# Mutational analysis of a minibinder against a Burkholderiales carrier domain-containing protein

A largely polar protein surface is an awkward place to bind, because its charged groups and backbone amides are already well served by water. The site considered here, on a carrier domain-containing protein from Burkholderiales, combined the edge of a β-strand, acidic and basic side chains in close succession, and a neighbouring helix with a few nonpolar residues. A binder had to make up for the water it displaced while fitting this uneven surface. All structures and changes in binding described below were computed, and none was observed experimentally.

Target sequence, possibly a single domain of the protein: MTKEDAVISLLEQFLREEANSHVRELLLGAVSAHGVNPATAQQKFEFNRFEVTLDFLGDIALIEDVLDPTESGEVQLQLAEFVNCLSQNSSSDT

Starting 88-residue minibinder: MSEEERRRLRNLGLRIARRIERILRELEKRGIREVLIIMEIPYNPKHDMFTVPYYVYYRDPGGKKLHMLQQYIVIGWEDLSKPSSRLN

The two are predicted to dock like this:
């Protein structure tokens, strides 16, 4: 499996397992709120299995699987790409 | 309050306590001993998810600059029916 395939798989696992409508609204809301009032350089969200860091200075999202401490247990993507992923399937999951 | 609701509240408390312990251990490794944690713990059994914002204020050893960490614990009501699977 290539590193790009591993990145896509981890992101898909997060979206499937943690990112219901509430979580998507929470994360999208945090990005929107930063645009209005940029109070912090980053925010970290601790879910059941995954942790998500929104790094506003670096314009990235970091997703970590806390059950896998290796490099394969994390993925980094552009914040805009993460926002697009959260938005595209907002009605597909409960 | 039902026994199931009481059990889930106890599990919520345990998950919060584990997060606080984790943060205090990391700060202690850096020699930081004076810490203020401000946390808003909403309880509403009608919601599917709990979002617990918390703010950790501290100063470096001997430093005068105040630092603040802004973090969120996000826990599903269903996730509270079982012990945390996370390792310390």
């Amino acid at each position: 499996m290539t590193k790009e395939d591993a990145v896509i798989s981890l992101l898909e696992q997060f979206l499937r397992e943690e990112a219901n409508s509430h979580v998507r609204e929470l994360l999208l809301g945090a990005v929107s709120a930063h645009g209005v009032n940029p109070a912090t350089a980053q925010q970290k969200f601790e879910f059941n299995r995954f942790e998500v860091t929104l790094d506003f200075l670096g314009d990235i999202a970091l997703i970590e699987d806390v059950l896998d401490p290796t490099e394969s247990g994390e993925v980094q993507l552009q914040l805009a790409e993460f926002v697009n992923c959260l938005s595209q399937n907002s009605s597909s999951d409960t | 309050m039902s026994e199931e609701e009481r059990r889930r509240l106890r599990n919520l408390g345990l998950r919060i306590a584990r997060r606080i312990e984790r943060i205090l251990r990391e700060l202690e490794k850096r020699g930081i001993r004076e810490v203020l944690i401000i946390m808003e713990i909403p309880y509403n059994p009608k919601h599917d998810m709990f979002t617990v914002p918390y703010y950790v204020y501290y100063r470096d050893p001997g430093g005068k600059k105040l630092h603040m960490l802004q973090q969120y614990i996000v826990i599903g009501w269903e996730d509270l029916s079982k012990p945390s699977s996370r390792l310390n």

In the starting model, the binder's third strand paired with the target strand through backbone hydrogen bonds from Tyr72 and Val74 to target Lys44 and Glu46. On the binder's first helix, Arg15 hydrogen-bonded to target Asn48, while Arg19 and Arg22 formed salt bridges with target Glu46 and Glu51, respectively. Binder Met49 and Thr51 met the target helix around His22. Each variant was compared with its parent, the best design up to that point.

## The C-terminal loop and the contact with target His22

Ser85→Pro, in the binder's C-terminal loop, came out far ahead of the starting design in the prediction. The serine had only grazed target Leu67, whereas the proline rested against target Asn48. Binder Arg22 also traded target Glu51 for Glu46 as its salt-bridge partner and no longer lay near the positive charge of target Lys44. Proline restricts the backbone and offers a compact nonpolar ring, so it may have held the loop in a useful position. This variant became the parent.

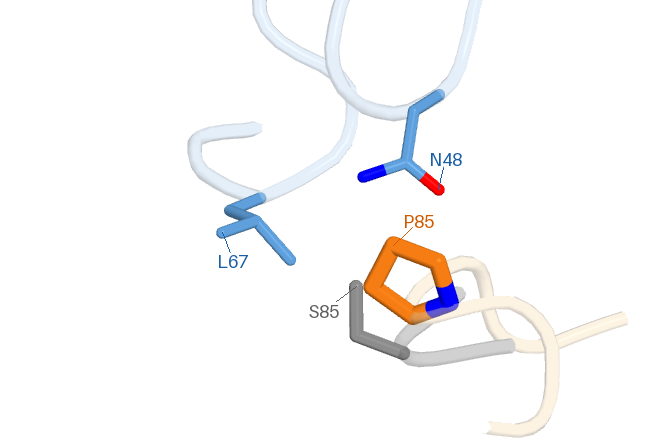
Binder Ser85→Pro with target Asn48 and Leu67, showing the old side chain in gray, the new one in orange and target residues in blue. In every panel, a dashed line is a polar contact in that particular model; the text goes by what most predictions agree on, which may be fewer bonds.

The combination of Arg19→Glu, Met49→Tyr and Pro85→Glu scored far below the parent. No reliable binding arrangement was predicted, so the new contacts could not be assessed. In the parent, Arg19 had paired with target Glu46 and Glu51, Met49 had lain against target His22, and Pro85 against target Asn48. Placing a carboxylate opposite the target's glutamates was a plausible source of repulsion, but the loss could not be assigned to any one mutation.

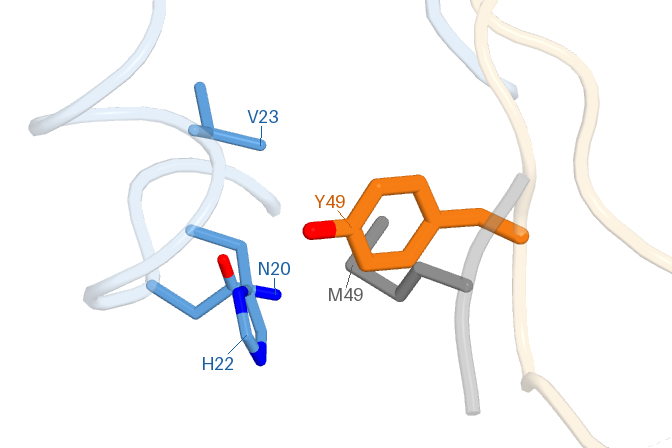
Binder Met49→Tyr with target Asn20, His22 and Val23.

His47→Val, in a binder loop, gave a poorer predicted binder. The histidine had leaned on target His22, and the valine made no lasting contact with the target. A short, branched side chain probably could not replace the flat imidazole surface.

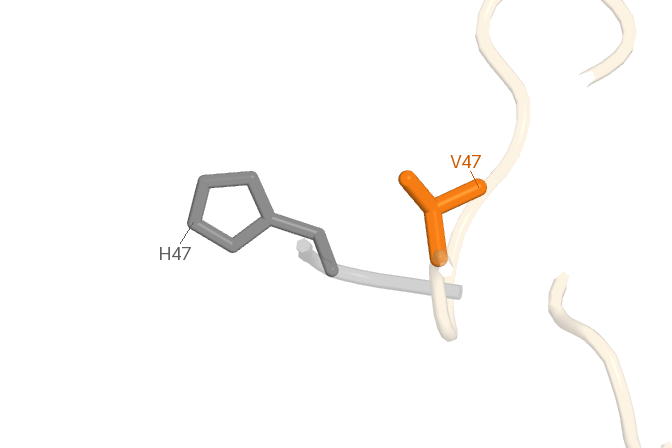
Binder His47→Val, with the old binder superimposed on the new pose and no target residue near enough to be drawn.

With His47→Lys, the design fell far behind the parent in the prediction. Lysine also failed to maintain contact with the target, and binder Thr51 lost its packing against target Leu26, although binder Arg22 regained a salt bridge to target Glu51. Length alone was apparently no substitute for the shape and polarity of histidine, which was retained.

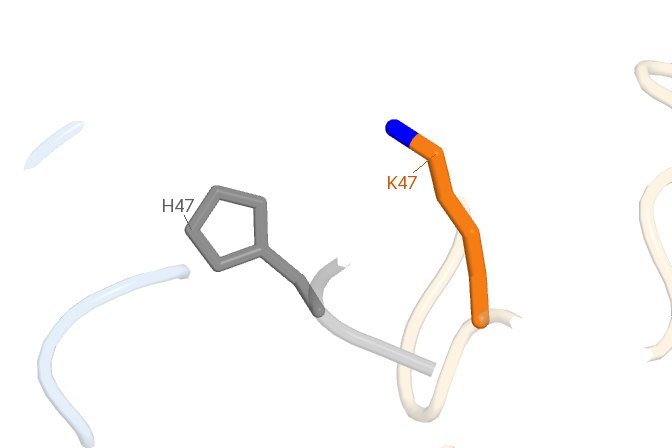
Binder His47→Lys, with the old binder overlaid on the new pose and no target residue within drawing range.

## The binder's first helix

Arg15→Ser scored below the parent. The arginine had hydrogen-bonded to target Asn48, and the serine no longer engaged the target. Binder Ile75 lost its contact with the same asparagine, and binder Thr51 its hydrogen bond to target His22. A new hydrogen bond from binder Arg19 to the backbone of target Phe47 did not make up the difference. Serine can donate a hydrogen bond, but it was probably too short to do so from this helix.

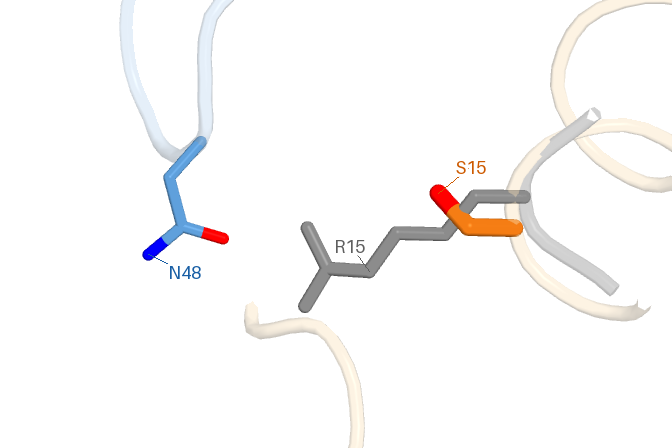
Binder Arg15→Ser with target Asn48.

One turn further along, Arg19→Gln scored about level with the parent and was not adopted. The glutamine only brushed target Glu46 and Glu51, giving up the arginine's salt bridges but also removing a positive charge from beside target Lys44. Binder Arg22 switched from target Glu46 to Glu51 and itself came close to that lysine. Attraction and repulsion may have roughly cancelled, a reminder that a modelled salt bridge need not bring a net benefit.

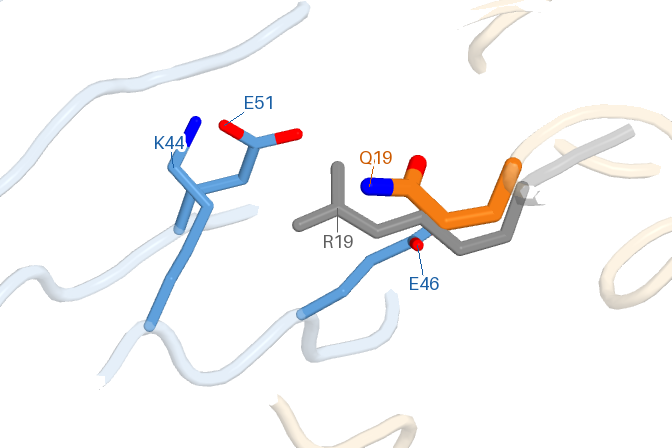
Binder Arg19→Gln with target Lys44, Glu46 and Glu51.

## The paired strands and their surroundings

A variant carrying His47→Phe, Tyr72→Glu and Ile75→Val was a much poorer predicted binder. Phe47 in the binder loop did not preserve the contact with target His22, and binder Thr51 lost its hydrogen bond to that residue. On the third strand, the shorter Val75 scarcely reached target Asn48, against which the isoleucine had sat. Binder Glu72, however, kept the backbone hydrogen bonds to target Lys44 and Glu46 and the contact with target Phe45. The strand pairing thus survived while contacts around it weakened, although the individual contributions were not separated.

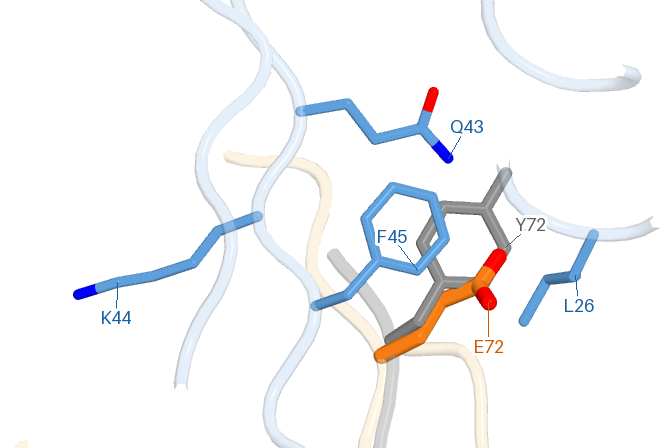
Binder Tyr72→Glu with target Leu26, Gln43, Lys44 and Phe45.

Ile73→Leu, on the same strand, scored far above the parent. Isoleucine had made only marginal contact with target Glu46, whereas leucine settled against it. Binder Arg19 now also lay along that glutamate and was clear of target Lys44, and binder Met49 gained contact with target Val23. The two side chains are isomers, so the gain probably came from shape: leucine branches one carbon further from the backbone, which may have let it cover the glutamate's methylene groups. This variant became the parent.

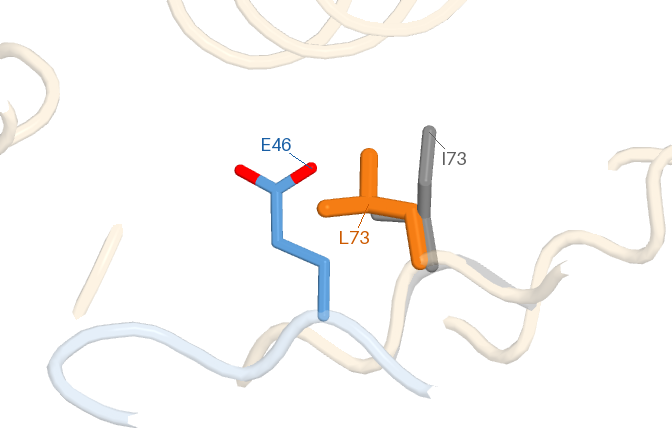
Binder Ile73→Leu with target Glu46.

At the next position, Val74→Ala came out behind in the prediction. Alanine preserved the backbone hydrogen bonding to target Glu46 and still touched target Phe47, but it no longer reached target Leu26. Binder Tyr72 picked up contact with that leucine, while binder Met68 lost target Thr40. Neighbouring side chains on a strand point to opposite faces, and valine's methyl groups probably filled a nonpolar space between the target's strand and helix that alanine left partly empty.

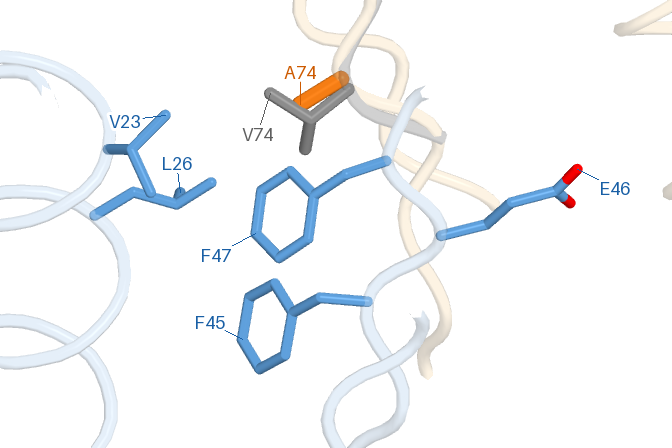
Binder Val74→Ala with target Val23, Leu26, Phe45, Glu46 and Phe47.

Lys82→Arg made no appreciable difference to predicted binding, and the parent was kept. Neither side chain at this binder loop position stayed in contact with the target, and the charge was conserved, so the interface had little to respond to.

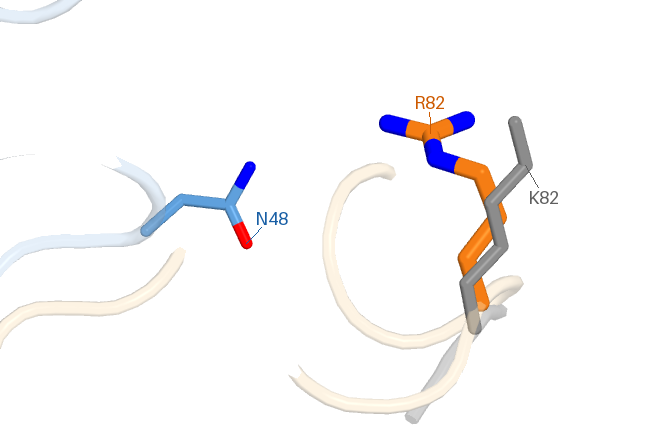
Binder Lys82→Arg with target Asn48.

Leu73→Lys scored well below the parent, by a large margin. The lysine formed a salt bridge with target Glu46 in place of leucine's packing, but binder Arg22 lost its own bridge to that residue, and binder Ile75 lost contact with target Asn48. The new charge seemed to compete for a carboxylate that already had partners, and it would also have been costly to remove from water.

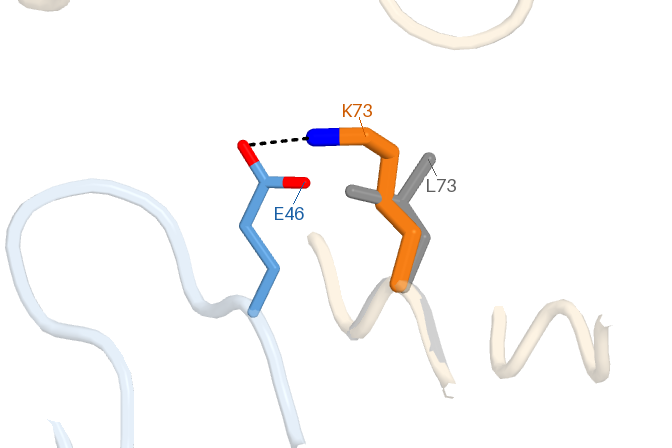
Binder Leu73→Lys with target Glu46.

The truncation Leu73→Ala likewise produced a far poorer predicted binder. Alanine hardly reached target Glu46, and binder Ile75 again parted from target Asn48. Since no charge had been introduced, the result suggested that leucine's nonpolar bulk was valuable in itself.

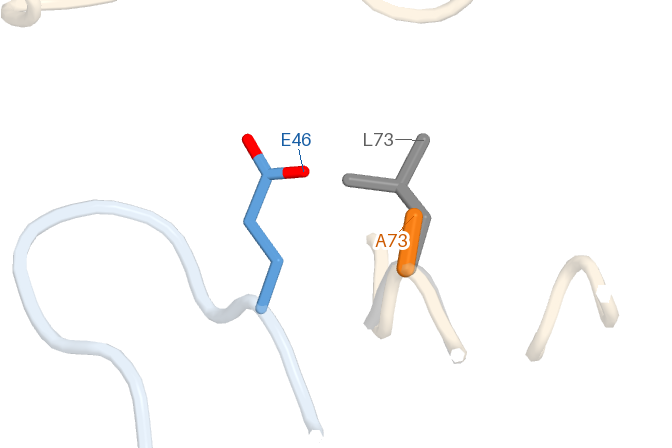
Binder Leu73→Ala with target Glu46.

Leu73→Tyr came out far behind in the prediction. The tyrosine still lay against target Glu46, but binder Arg19 lost its salt bridge to target Glu51 and binder Val74 its contact with target Leu26. The large, rigid ring may have displaced its neighbours. Together with the isoleucine, lysine and alanine results, this pointed to a position that needed a close match in both size and shape.

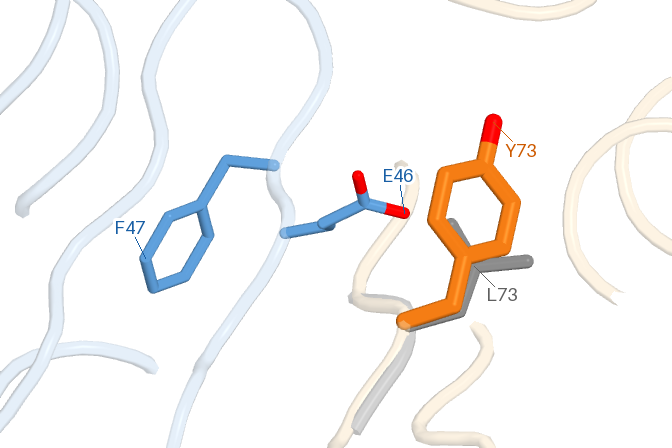
Binder Leu73→Tyr with target Glu46 and Phe47.

## The rim of the interface

Combining Leu73→Tyr with Asp79→Asn and Arg86→His gave a variant that scored below the parent. Tyr73 again rested on target Glu46, and binder Val74 again lost target Leu26. On the binder's second helix, Asn79 kept the contact with target Asn48 without placing a negative charge near target Glu18. In the terminal loop, His86 lay against target Leu67, giving up the arginine's salt bridge to target Glu51 and its contact with target Val66. Binder Arg22 took up Glu51, and binder Tyr54 hydrogen-bonded to target Glu46. The deficit was smaller than with Leu73→Tyr alone, so the added pair may have compensated in part, but their separate effects were unknown.

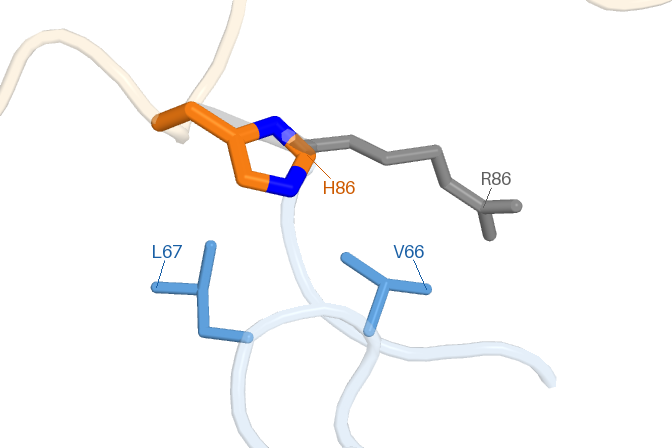
Binder Arg86→His with target Val66 and Leu67, the old binder superimposed on the new pose.

Pro42→Leu, Lys64→Arg and Leu87→Pro together yielded a better predicted binder. Position 42, in the binder's first strand, and position 64, in a loop, had no persistent target contact before or after, and Pro87 only skimmed target Val66. The differences appeared elsewhere: binder Asn44 came against target His22, binder His47 hydrogen-bonded to target Ser21, and binder Tyr72 met target Gln43. Meanwhile binder Thr51 lost target His22 and Leu26, and binder Met68 lost target Thr40. The mutated residues' own contacts did not explain the gain, which may have reflected a small adjustment of the binder's fold. All three mutations passed into the new parent.

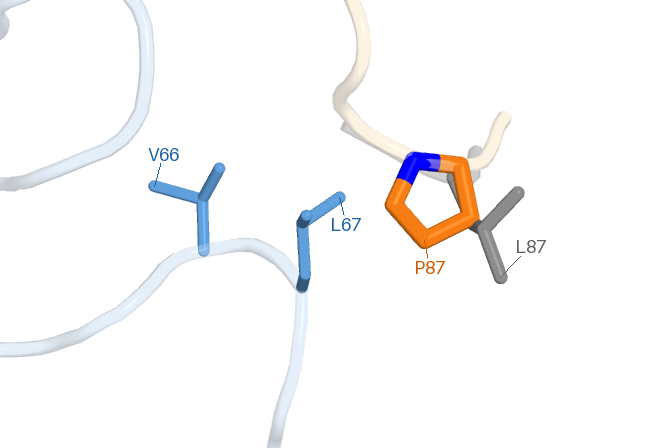
Binder Leu87→Pro with target Val66 and Leu67.

Tyr72→Asp was about as good a predicted binder as the parent and was not carried forward. The aspartate hydrogen-bonded to target Gln43, where the tyrosine had simply lain against it, and retained both the contact with target Phe45 and the backbone pairing. Binder Met68 gained contacts with target Ala39 and Thr40, while binder Arg86 lost a salt bridge to target Glu46. This position appeared to contribute largely through its backbone, which also cautioned against blaming Tyr72→Glu for the earlier combined loss.

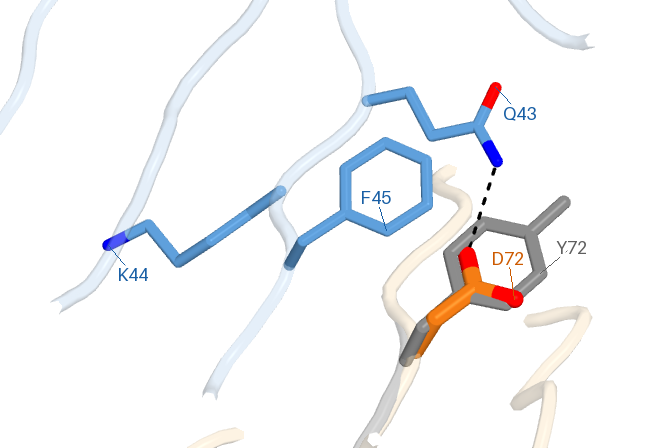
Binder Tyr72→Asp with target Gln43, Lys44 and Phe45.

The set His47→Trp, Met49→Ala and Gln70→His fell far behind in the prediction. Trp47 spread over target Ser21, His22 and Glu25 but lacked the histidine's hydrogen bond to Ser21. Ala49, on the binder's second strand, retained only a trace of methionine's contact with target His22 and none with Val23. His70 merely grazed target Gln43 and Lys44, whereas the glutamine had lain against target Thr40 and Gln43 and paired with the Lys44 backbone. Binder Asn44 also lost its packing with target His22, and binder Arg19 its bridge to target Glu51. With both the helix contact and the strand pairing disturbed, no single cause could be identified.

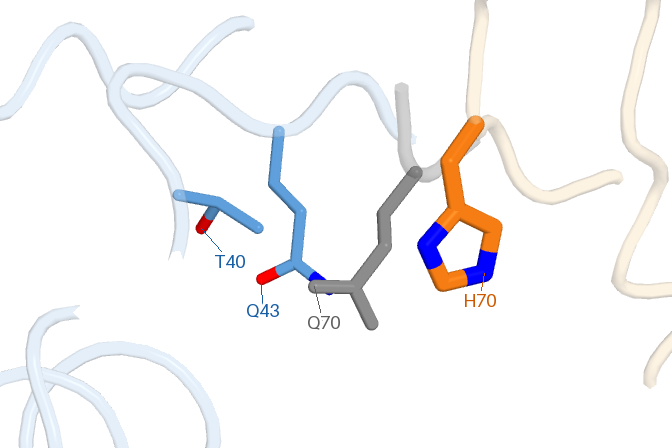
Binder Gln70→His with target Thr40 and Gln43.

Asn44→Tyr, Asp79→Tyr and Arg86→Lys, made together, scored below the parent. Binder Tyr44 still touched target His22 but lacked the asparagine's hydrogen bond, and Tyr79 remained against target Asn48. Lys86 kept none of the arginine's contacts with target Glu46, Glu51 or Val66. Binder Arg15 turned from target Asn48 to Glu46, and binder Met49 left target His22 and Val23. Lysine lacks arginine's broad guanidinium group, which may explain its disengagement, although its share of the loss was not isolated.

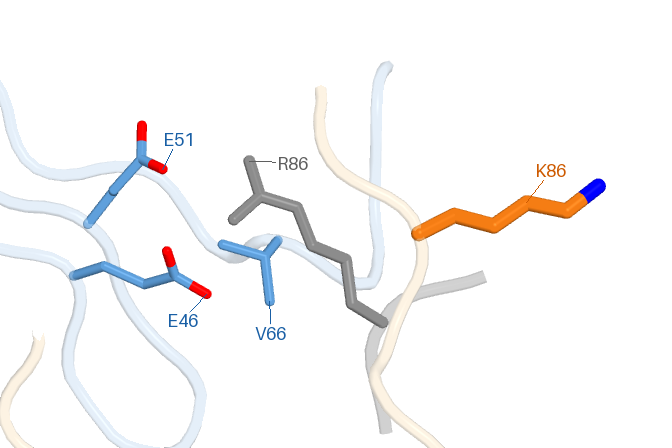
Binder Arg86→Lys with target Glu46, Glu51 and Val66.

The variant with Arg19→Lys, Asp79→Trp and Arg86→Val was a far poorer predicted binder. Lys19 kept a salt bridge to target Glu46 but not to Glu51, Trp79 lay across target Asn48 and Arg49, and Val86 made only a glancing contact with target Val66. Binder Arg15 and Arg22 formed new bridges to the target glutamates, but Arg15 lost its hydrogen bond to target Asn48 and binder Gln70 its backbone pairing with target Lys44. The wider rearrangement may have mattered more than the change at position 19, where glutamine had been tolerated in an earlier parent.

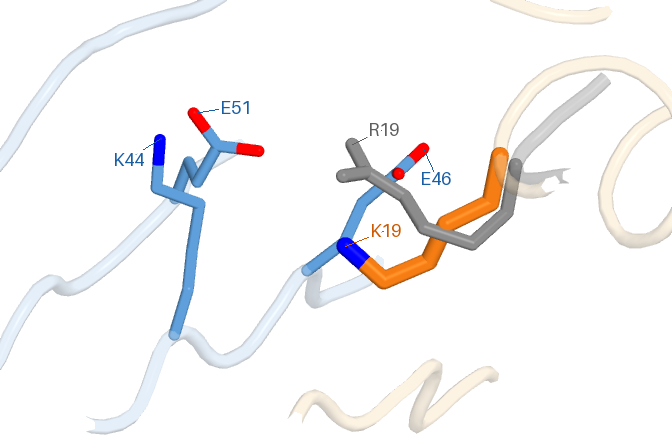
Binder Arg19→Lys with target Lys44, Glu46 and Glu51.

## The complex and the requirements of the site

The best design carried Pro42→Leu, Lys64→Arg, Ile73→Leu, Ser85→Pro and Leu87→Pro. It came out far ahead of the starting design in the prediction, and its interface was modelled with confidence.

Final sequence: MSEEERRRLRNLGLRIARRIERILRELEKRGIREVLIIMEILYNPKHDMFTVPYYVYYRDPGGRKLHMLQQYLVIGWEDLSKPSPRPN

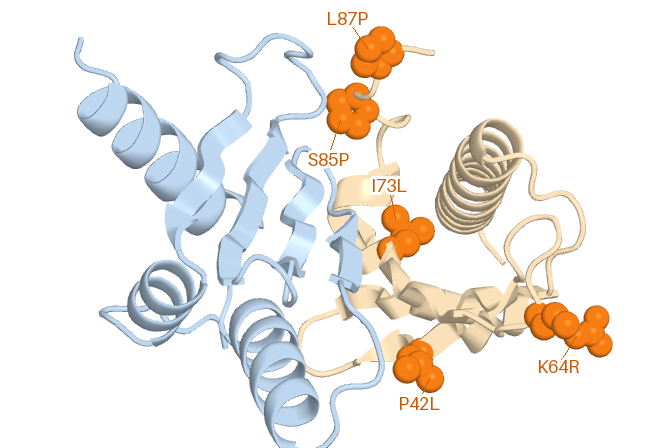
The whole final complex, with the target in pale blue, the binder in pale orange and side chains that differ from the start as orange spheres.

The predictions favored a binder strand, spanning positions 70 to 74, paired with the backbone of target Lys44 and Glu46 and flanked by closely fitted side chains. Leucine at binder position 73, against target Glu46, was preferred to isoleucine, alanine, lysine and tyrosine. Position 74 did better with valine's nonpolar bulk against target Leu26 and Phe47, whereas position 72 accepted either tyrosine or aspartate.

Around target Asn48, the predictions favored proline at binder position 85 and the long hydrogen-bond donor Arg15. At the target helix they favored binder His47, accompanied by Asn44 and Met49, although those two were changed only in combinations. Binder Arg19, Arg22 and Arg86 met the target's Glu46 and Glu51, but Arg19 could give way to glutamine, and every variant that replaced Arg86 carried other mutations. The changes to avoid, on this computed evidence, were shortening the side chains at positions 15, 73 and 74, replacing His47, and exchanging the fit of Leu73 for a larger ring or an extra salt bridge.